Antibody variants modelled against a Streptomyces Swt1-like HEPN domain

The target is a Swt1-like HEPN domain-containing protein from Streptomyces, and the sequence used may represent a single domain. The binding site consists of helical surfaces rich in charged residues and an intervening loop. All structures and binding effects described here are computed predictions, not experimental measurements.

Target sequence: MDRRLRQVIAGAFTLPEVTGLCDPAGERIASFGDMTVGDYQRVLENPGLWEQLGWPLDRKVFIARLEEIRRIRNNVMHFNSSDPLPKMDVDKIRHLNKLLREYGE

Starting antibody Fv: VH: QVQLVESGGGVVQPGRSLRLSCAASGFTFSSYDMHWVRQAPGKGLEWVAVISSFGDITYYADSVKGRFTISRDNSKNTLYLQMNSLRAEDTAVYYCARNLFIGGRYGYGLDIWGQGTMVTVSS VL: DIQMTQSPSTLSASVGDRVTITCRASQSVYKYLAWYQQKPGKAPKLLIYKASSLQSGVPLRFSGSGSGTEFTLTISSLQPDDFATYYCQQALDTYTFGQGTKVEIK

Here is the predicted structure of the unmutated complex.
């Protein structure tokens, strides 16, 4: 999921476009590989940059799903649980990966 | 104040359709998975359906699959249940309920419930 | 579907008694289990989630334990407000409820 999201950002935008938004001082981001999930979210929250993707998806809806998945991941990391995820959480992750594959080409 | 209010119940004949609504207020509706749960008179709770926060993932109990459709409109803070091909055994109080969301700790539980709306399916 | 079986179906008890209700799953649901209290004419109220976590505002006399296929709700000292019907619900898949346990005054 994170790798797919990086590929989408790197394929759609130039580095100056994203660093101007995420790292205006130029001190942290020297390549797309330096970007965090928070950086990707910041890019996608920008209406102008979102419009450049040309996706027929609602921006706010997509961002809300991305935030859900970050919370699911944070919960697993915080609790160190070996239990499987509930079916709904698994399907939320699978569905976002499917969207990124479908529209990120 | 966090609140769920169901509406749309009534008396209908077998084979007919009915649409239930659940109006949400006092919380960020679009952040929560939502459920329908029913209770036949004098009987226990029966889970009916769930819809994910976006409305893109749904699951149904076998007893209603193919006849009922759960949906939501996040711009109106409203959950829906379209009930087609109604049967006598669908007679119940129908509740909408919010799935618990705990930041920094995952969990499950229906922490907010509406008052319920009665659906009676009879000749 | 995962079947949830509660025992007993009905329990008579006095104020001050320790009450124990059991819920058994037909297959492991790990810790994805919730407990609810319901009084006549009212919507259910969440007591316990994730098998043992106490919901905000629920008295400390309520506790939940168990994992996998067997779970217990305990009321350490029954109060007049606790006469109600109790349900378990699994949340791994399909969210099935148990059939309920009615706690009645002796």

Numbering is sequential along each chain. Antibody residues are marked heavy or light, and all others belong to the target. The heavy chain faces the helical stretch from Val61 to Asn75, loop residue Phe79 and the helix from Lys87 to His95, while the light chain meets the segment from Asp83 to Lys87. Each variant is built on and compared with the working design, the best obtained up to that point.

Light L92Y alters a CDR-L3 leucine whose backbone hydrogen-bonds to that of Lys87. The edit is predicted to be neutral and is not retained. The tyrosine keeps this bond and also rests against Pro84 and Pro86, but the added contact brings no evident gain.

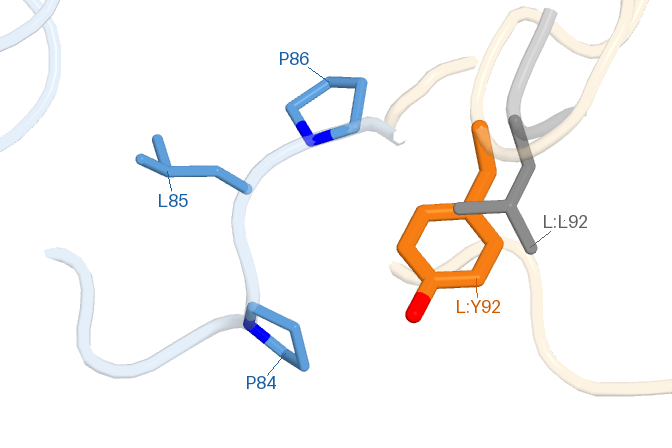
Light L92Y near Pro84, Leu85 and Pro86, with the old side chain in gray, the new in orange and target residues in blue. In every panel, a dashed line is a polar contact in that particular model; the description keeps to bonds found in a majority of the models.

Heavy S52P replaces a CDR-H2 serine lying against Met88. The calculation neither favors nor disfavors it, and the serine stays. Proline touches the same methionine, suggesting that either compact residue can fill this space.

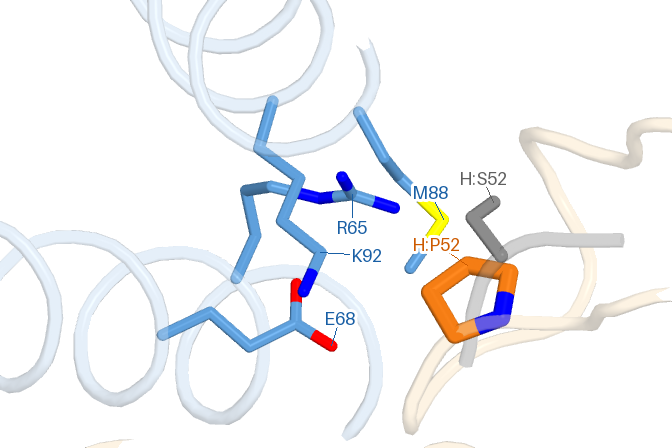
Heavy S52P with Arg65, Glu68, Met88 and Lys92.

The next variant is heavy I57V/G104D with light Y30R. Heavy Ile57 in CDR-H2 contacts Met88, Asp91 and Lys92, heavy Gly104 in CDR-H3 grazes Asn75, and light Tyr30 in CDR-L1 covers Asp83 and Pro84. This variant is expected to be a weaker binder. The valine no longer reaches Lys92, and the aspartate finds no stable partner. The arginine hydrogen-bonds to the Pro84 backbone, while light Tyr32 loses its bond to that backbone. The cost cannot be assigned to any one edit.

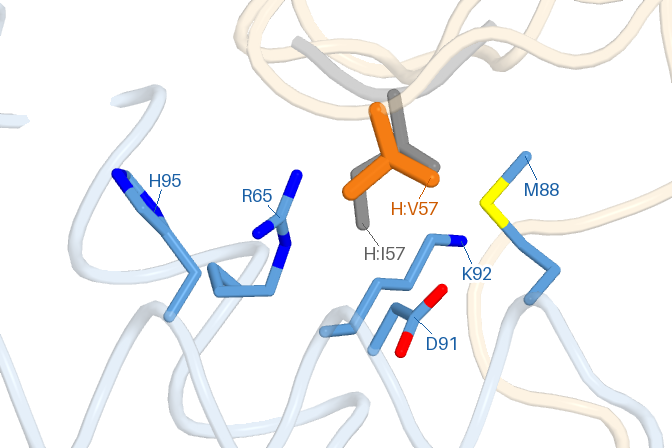
Heavy I57V with Arg65, Met88, Asp91, Lys92 and His95.

Heavy G103S adds a side chain to a CDR-H3 glycine that has no persistent contact with the target. The edit is predicted to be beneficial, and the variant becomes the working design. The serine hydrogen-bonds to Glu68 and Lys92, and its backbone bonds to Arg71. Heavy Phe54 now touches Glu68, and an unfavorable approach between heavy Asp33 and Glu68 disappears. A small hydroxyl side chain can both donate and accept hydrogen bonds, which probably suits a place between an acid and a base.

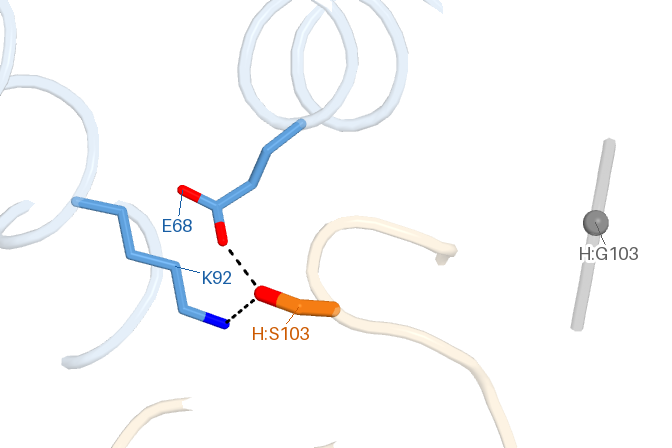
Heavy G103S with Glu68 and Lys92, the old binder superimposed on the new pose.

Heavy G104Y/Y106V is combined with light K50F. In the working design, the heavy Gly104 backbone bonds to Ile72 and Asn75, heavy Tyr106 lies against Asn75 and Phe79, and light Lys50 in CDR-L2 has no lasting contact. The combination is disfavored by the calculation. Heavy Tyr104 only brushes Arg71 and Asn74, the valine contacts Arg71 and Ile72, and the phenylalanine takes over contact with Phe79. The backbone bonds at heavy position 104 are lost, as is the bond from heavy Ser103 to Glu68, suggesting that CDR-H3 has been displaced.

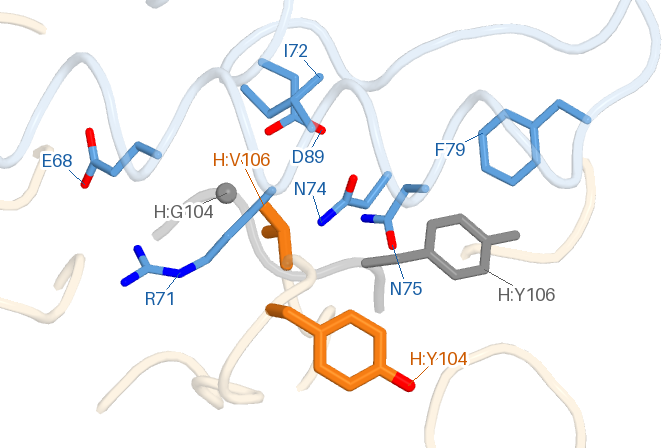
Heavy G104Y/Y106V with Glu68, Arg71, Ile72, Asn75 and Phe79.

Heavy D33Y/Y59P/S103P changes three polar anchors. Heavy Asp33 in CDR-H1 forms a salt bridge with Lys92, and heavy Ser103 links Glu68 to Lys92. Heavy Tyr59 in CDR-H2 lies along Lys87 and Met88, bonding to Asp91 and the Lys87 backbone. The result is predicted to be severely damaging. No reliable pose emerges, so new contacts cannot be described. Removing these polar groups while adding backbone-restricting prolines is a plausible cause.

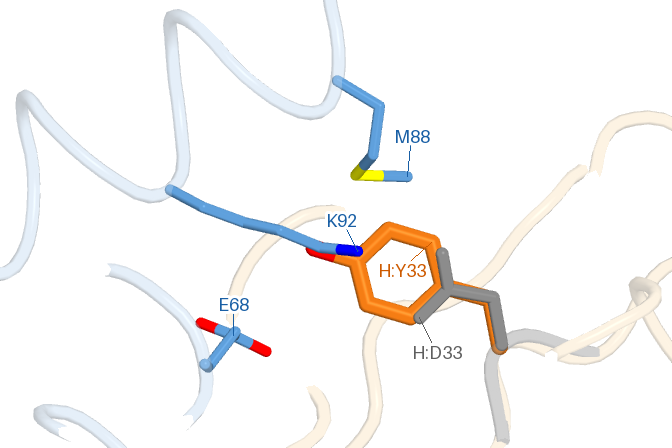
Heavy D33Y with Glu68, Met88 and Lys92, the variant superimposed on the earlier design's pose.

Heavy D33R/I102L/Y106R replaces the salt-bridge partner of Lys92, a CDR-H3 isoleucine touching Arg71, and the tyrosine beside Asn75 and Phe79. This variant is far inferior by the score. Its placement on the target is again too uncertain to interpret. Arginine at heavy position 33 could repel Lys92, although that effect is not isolated.

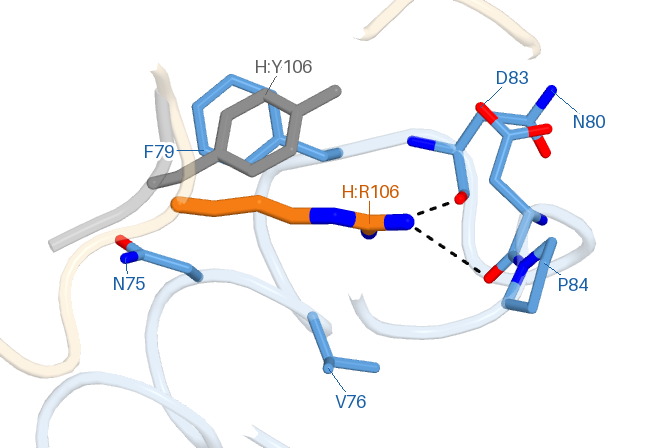
Heavy Y106R with Asn75, Val76, Phe79, Asn80, Asp83 and Pro84.

Heavy R105K exchanges a CDR-H3 arginine that only skims Arg71 and Asn75. The substitution is predicted to be tolerated, without gain, and the working design is unchanged. Lysine is equally peripheral, consistent with a side chain that contributes little directly.

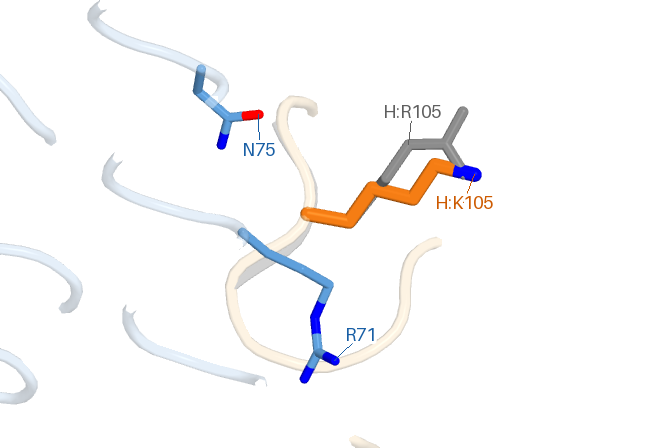
Heavy R105K with Arg71 and Asn75.

Heavy I57S/S103I/Y106G alters the isoleucine that now spans Met88, Asp91, Lys92 and His95, the serine between Glu68 and Lys92, and the tyrosine against Phe79. A much weaker binder is expected. Heavy Ser57 gains a hydrogen bond to Asp91 but loses Lys92 and His95, heavy Ile103 has no stable contact, and heavy Gly106 retains only a backbone bond to Asn75. The new hydrogen bond apparently cannot offset the lost packing and polar links.

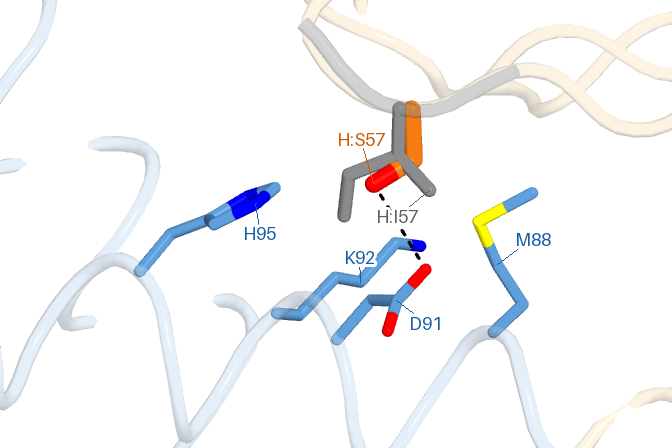
Heavy I57S with Met88, Asp91, Lys92 and His95.

Heavy D56H replaces a CDR-H2 aspartate that forms a salt bridge with Arg65 and a hydrogen bond with His95. The predicted effect is neutral, so the aspartate remains. Histidine gives up both interactions and instead rests against His95. Either the ring contact compensates, or the salt bridge adds little.

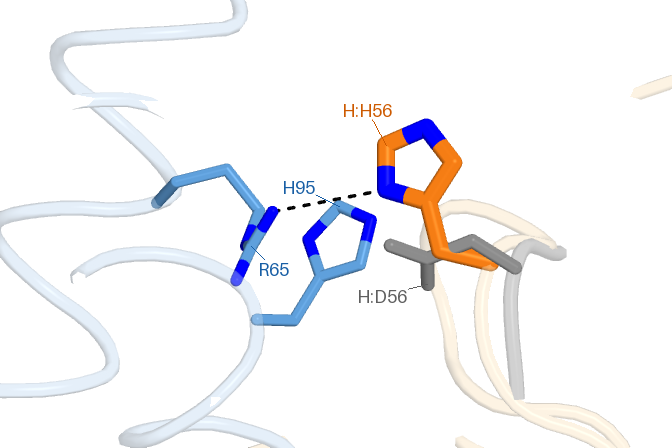
Heavy D56H with Arg65 and His95.

Heavy S53N/S103G is paired with light A91S. Heavy Ser53 in CDR-H2 and light Ala91 in CDR-L3 make only marginal contact with Glu68 and Pro86, respectively, while heavy Ser103 bonds to Glu68 and Lys92. The variant is inferior by the score. The asparagine bonds to Arg65 and Glu68, and light Ser91 remains marginal. The restored glycine disengages, and heavy Asp33 again approaches Glu68. Reversal of the earlier serine gain is the likeliest explanation.

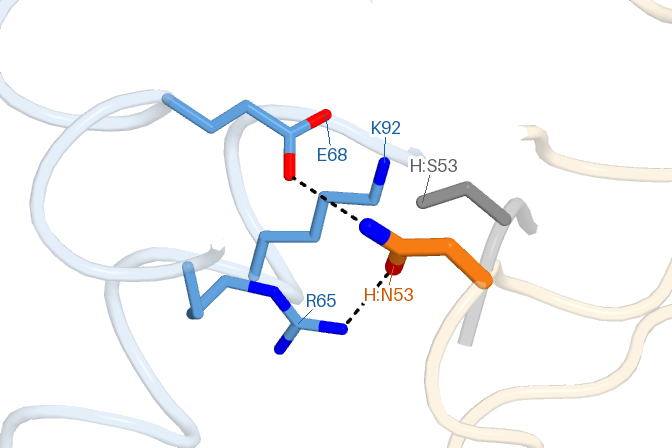
Heavy S53N with Arg65, Glu68 and Lys92.

Heavy I57W enlarges the side chain seated against Met88, Asp91, Lys92 and His95. This single edit is predicted to be strongly deleterious. Tryptophan contacts only Asp91 and His95. In addition, heavy Ser52 leaves Met88, heavy Phe54 leaves Glu68, and heavy Tyr59 loses its bond to the Lys87 backbone. The indole is probably too bulky and pushes CDR-H2 out of position.

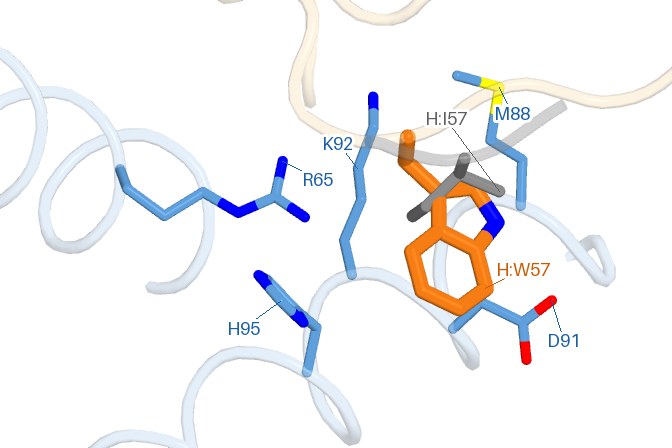
Heavy I57W with Arg65, Met88, Asp91, Lys92 and His95.

Heavy S103N puts an amide in place of the hydroxyl that bonds to Glu68 and Lys92. The calculation disfavors this edit. Asparagine forms no persistent contact, heavy Gly104 loses its bond to Asn75, and heavy Asp33 moves close to Glu68. Polarity alone seems insufficient here, and the size and geometry of serine probably matter.

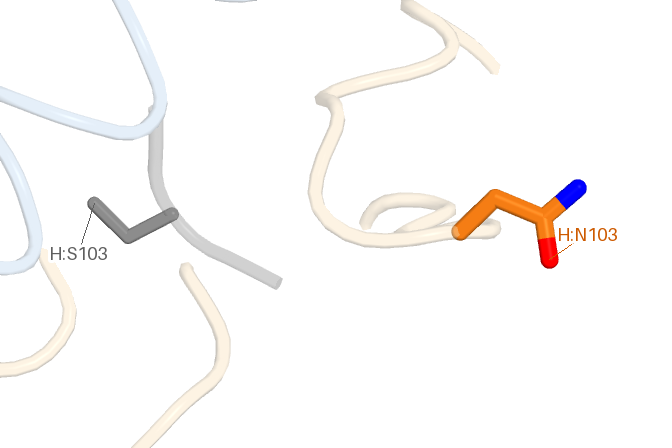
Heavy S103N, with the old binder superimposed on the new pose and no target residue near enough to be drawn.

Light L92T returns to the leucine whose backbone pairs with Lys87. It is predicted to be tolerated but no better, and the leucine is kept. Threonine preserves the bond, as tyrosine does, so this position appears to act mainly through its backbone.

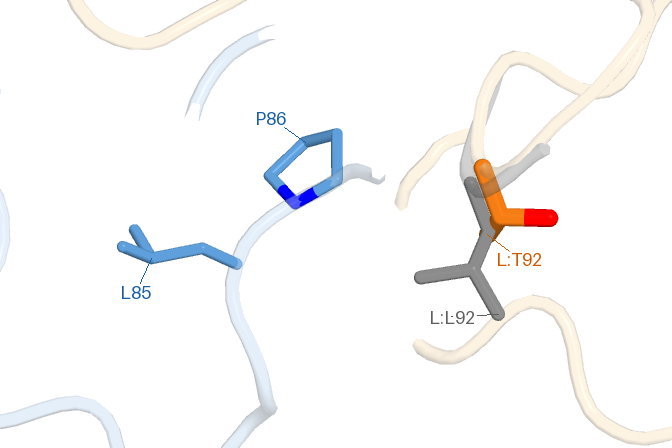
Light L92T with Leu85 and Pro86.

Heavy S103A/Y106R with light Y30D changes the serine at Glu68 and Lys92, the heavy tyrosine at Asn75 and Phe79, and the light tyrosine at Asp83 and Pro84. The variant is strongly disfavored by the calculation. Alanine touches Glu68 without hydrogen bonding, the arginine scarcely reaches Asn75, and the aspartate places a negative charge beside Asp83. Each change could contribute to the loss.

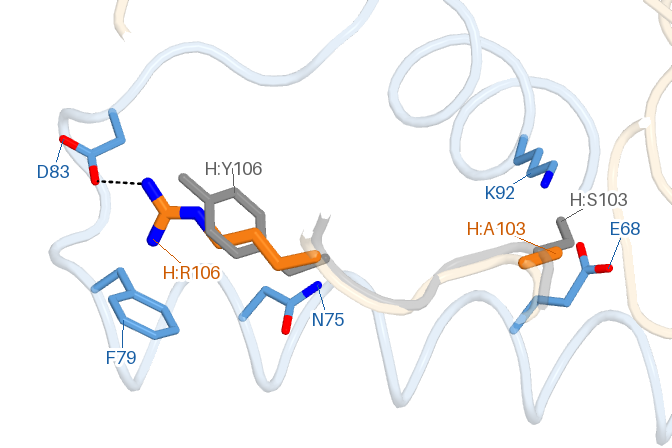
Heavy S103A/Y106R with Glu68, Asn75, Phe79, Asp83 and Lys92.

Heavy D56H/I57V/R105K changes the aspartate paired with Arg65 and His95, the adjacent isoleucine against Met88, Asp91, Lys92 and His95, and the peripheral arginine near Arg71 and Asn75. This variant is expected to be a stronger binder and becomes the working design. The histidine now hydrogen-bonds to Arg65 and Glu68 and contacts Lys92 and His95. The valine holds Met88, Asp91 and Lys92, while the lysine stays peripheral. Since heavy D56H and R105K are each neutral alone, the smaller valine may let the histidine settle more deeply, but no variant isolates its contribution.

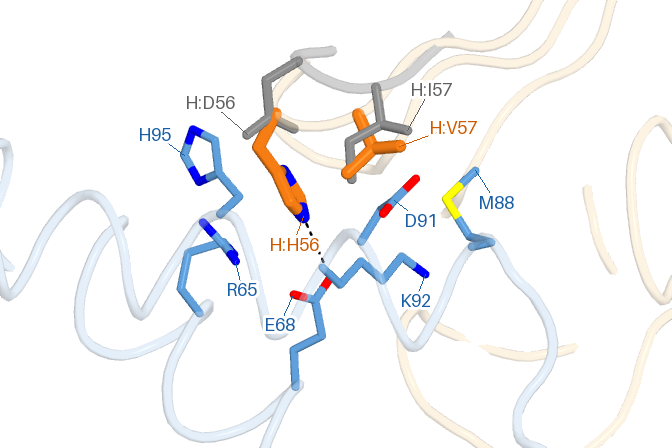
Heavy D56H/I57V with Arg65, Glu68, Met88, Asp91, Lys92 and His95.

Heavy D33Y is combined with light Y30F/D93K. The original residues supply, respectively, the salt bridge to Lys92, contact with Asp83 and Pro84, and CDR-L3 contact with Lys87. The combination is predicted to be highly damaging. Both light replacements keep their contacts, although the lysine brings positive charge near Lys87. Heavy Tyr33 touches Met88 and Lys92 and bonds to Asp89, but the salt bridge is gone and heavy His56 loses its bonds to Arg65 and Glu68. Disruption of this polar network may explain the decline, though the edits are not separated.

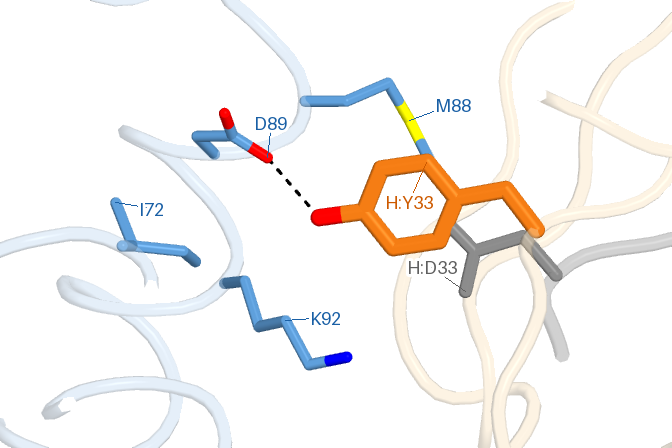
Heavy D33Y with Ile72, Met88, Asp89 and Lys92.

The best design carries heavy D56H/I57V/G103S/R105K and an unchanged light chain. It is far superior to the start by the score, and its predicted interface is of moderate confidence.

Final antibody Fv: VH: QVQLVESGGGVVQPGRSLRLSCAASGFTFSSYDMHWVRQAPGKGLEWVAVISSFGHVTYYADSVKGRFTISRDNSKNTLYLQMNSLRAEDTAVYYCARNLFISGKYGYGLDIWGQGTMVTVSS VL: DIQMTQSPSTLSASVGDRVTITCRASQSVYKYLAWYQQKPGKAPKLLIYKASSLQSGVPLRFSGSGSGTEFTLTISSLQPDDFATYYCQQALDTYTFGQGTKVEIK

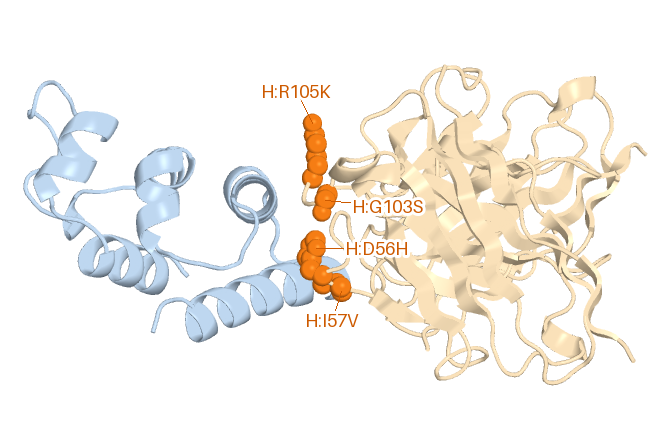
The final complex, with the target in pale blue, the binder in pale orange and side chains differing from the start as orange spheres.

Overall, the predictions favor a close-fitting polar network around Glu68 and Lys92. Serine at heavy position 103 has the clearest support, accompanied by aspartate at heavy 33 and, beside valine at heavy 57, histidine at heavy 56. The Met88 surface suits a modest aliphatic side chain at heavy 57, with heavy Val50 and Tyr59 alongside, while heavy Phe54 covers Val61 and Ala64. Heavy Ile102, Gly104 and Tyr106 follow the target from Arg71 to Phe79, and light Tyr30 and Tyr32 cover Asp83, Pro84 and Pro86. Heavy 52 and 105 and light 92 tolerate the substitutions tried. The calculations argue most directly against tryptophan at heavy 57 and asparagine or glycine at heavy 103. On the less certain evidence of combined edits, they also discourage replacing heavy Asp33, Gly104 or Tyr106, or placing like charges beside Asp83, Lys87 or Lys92.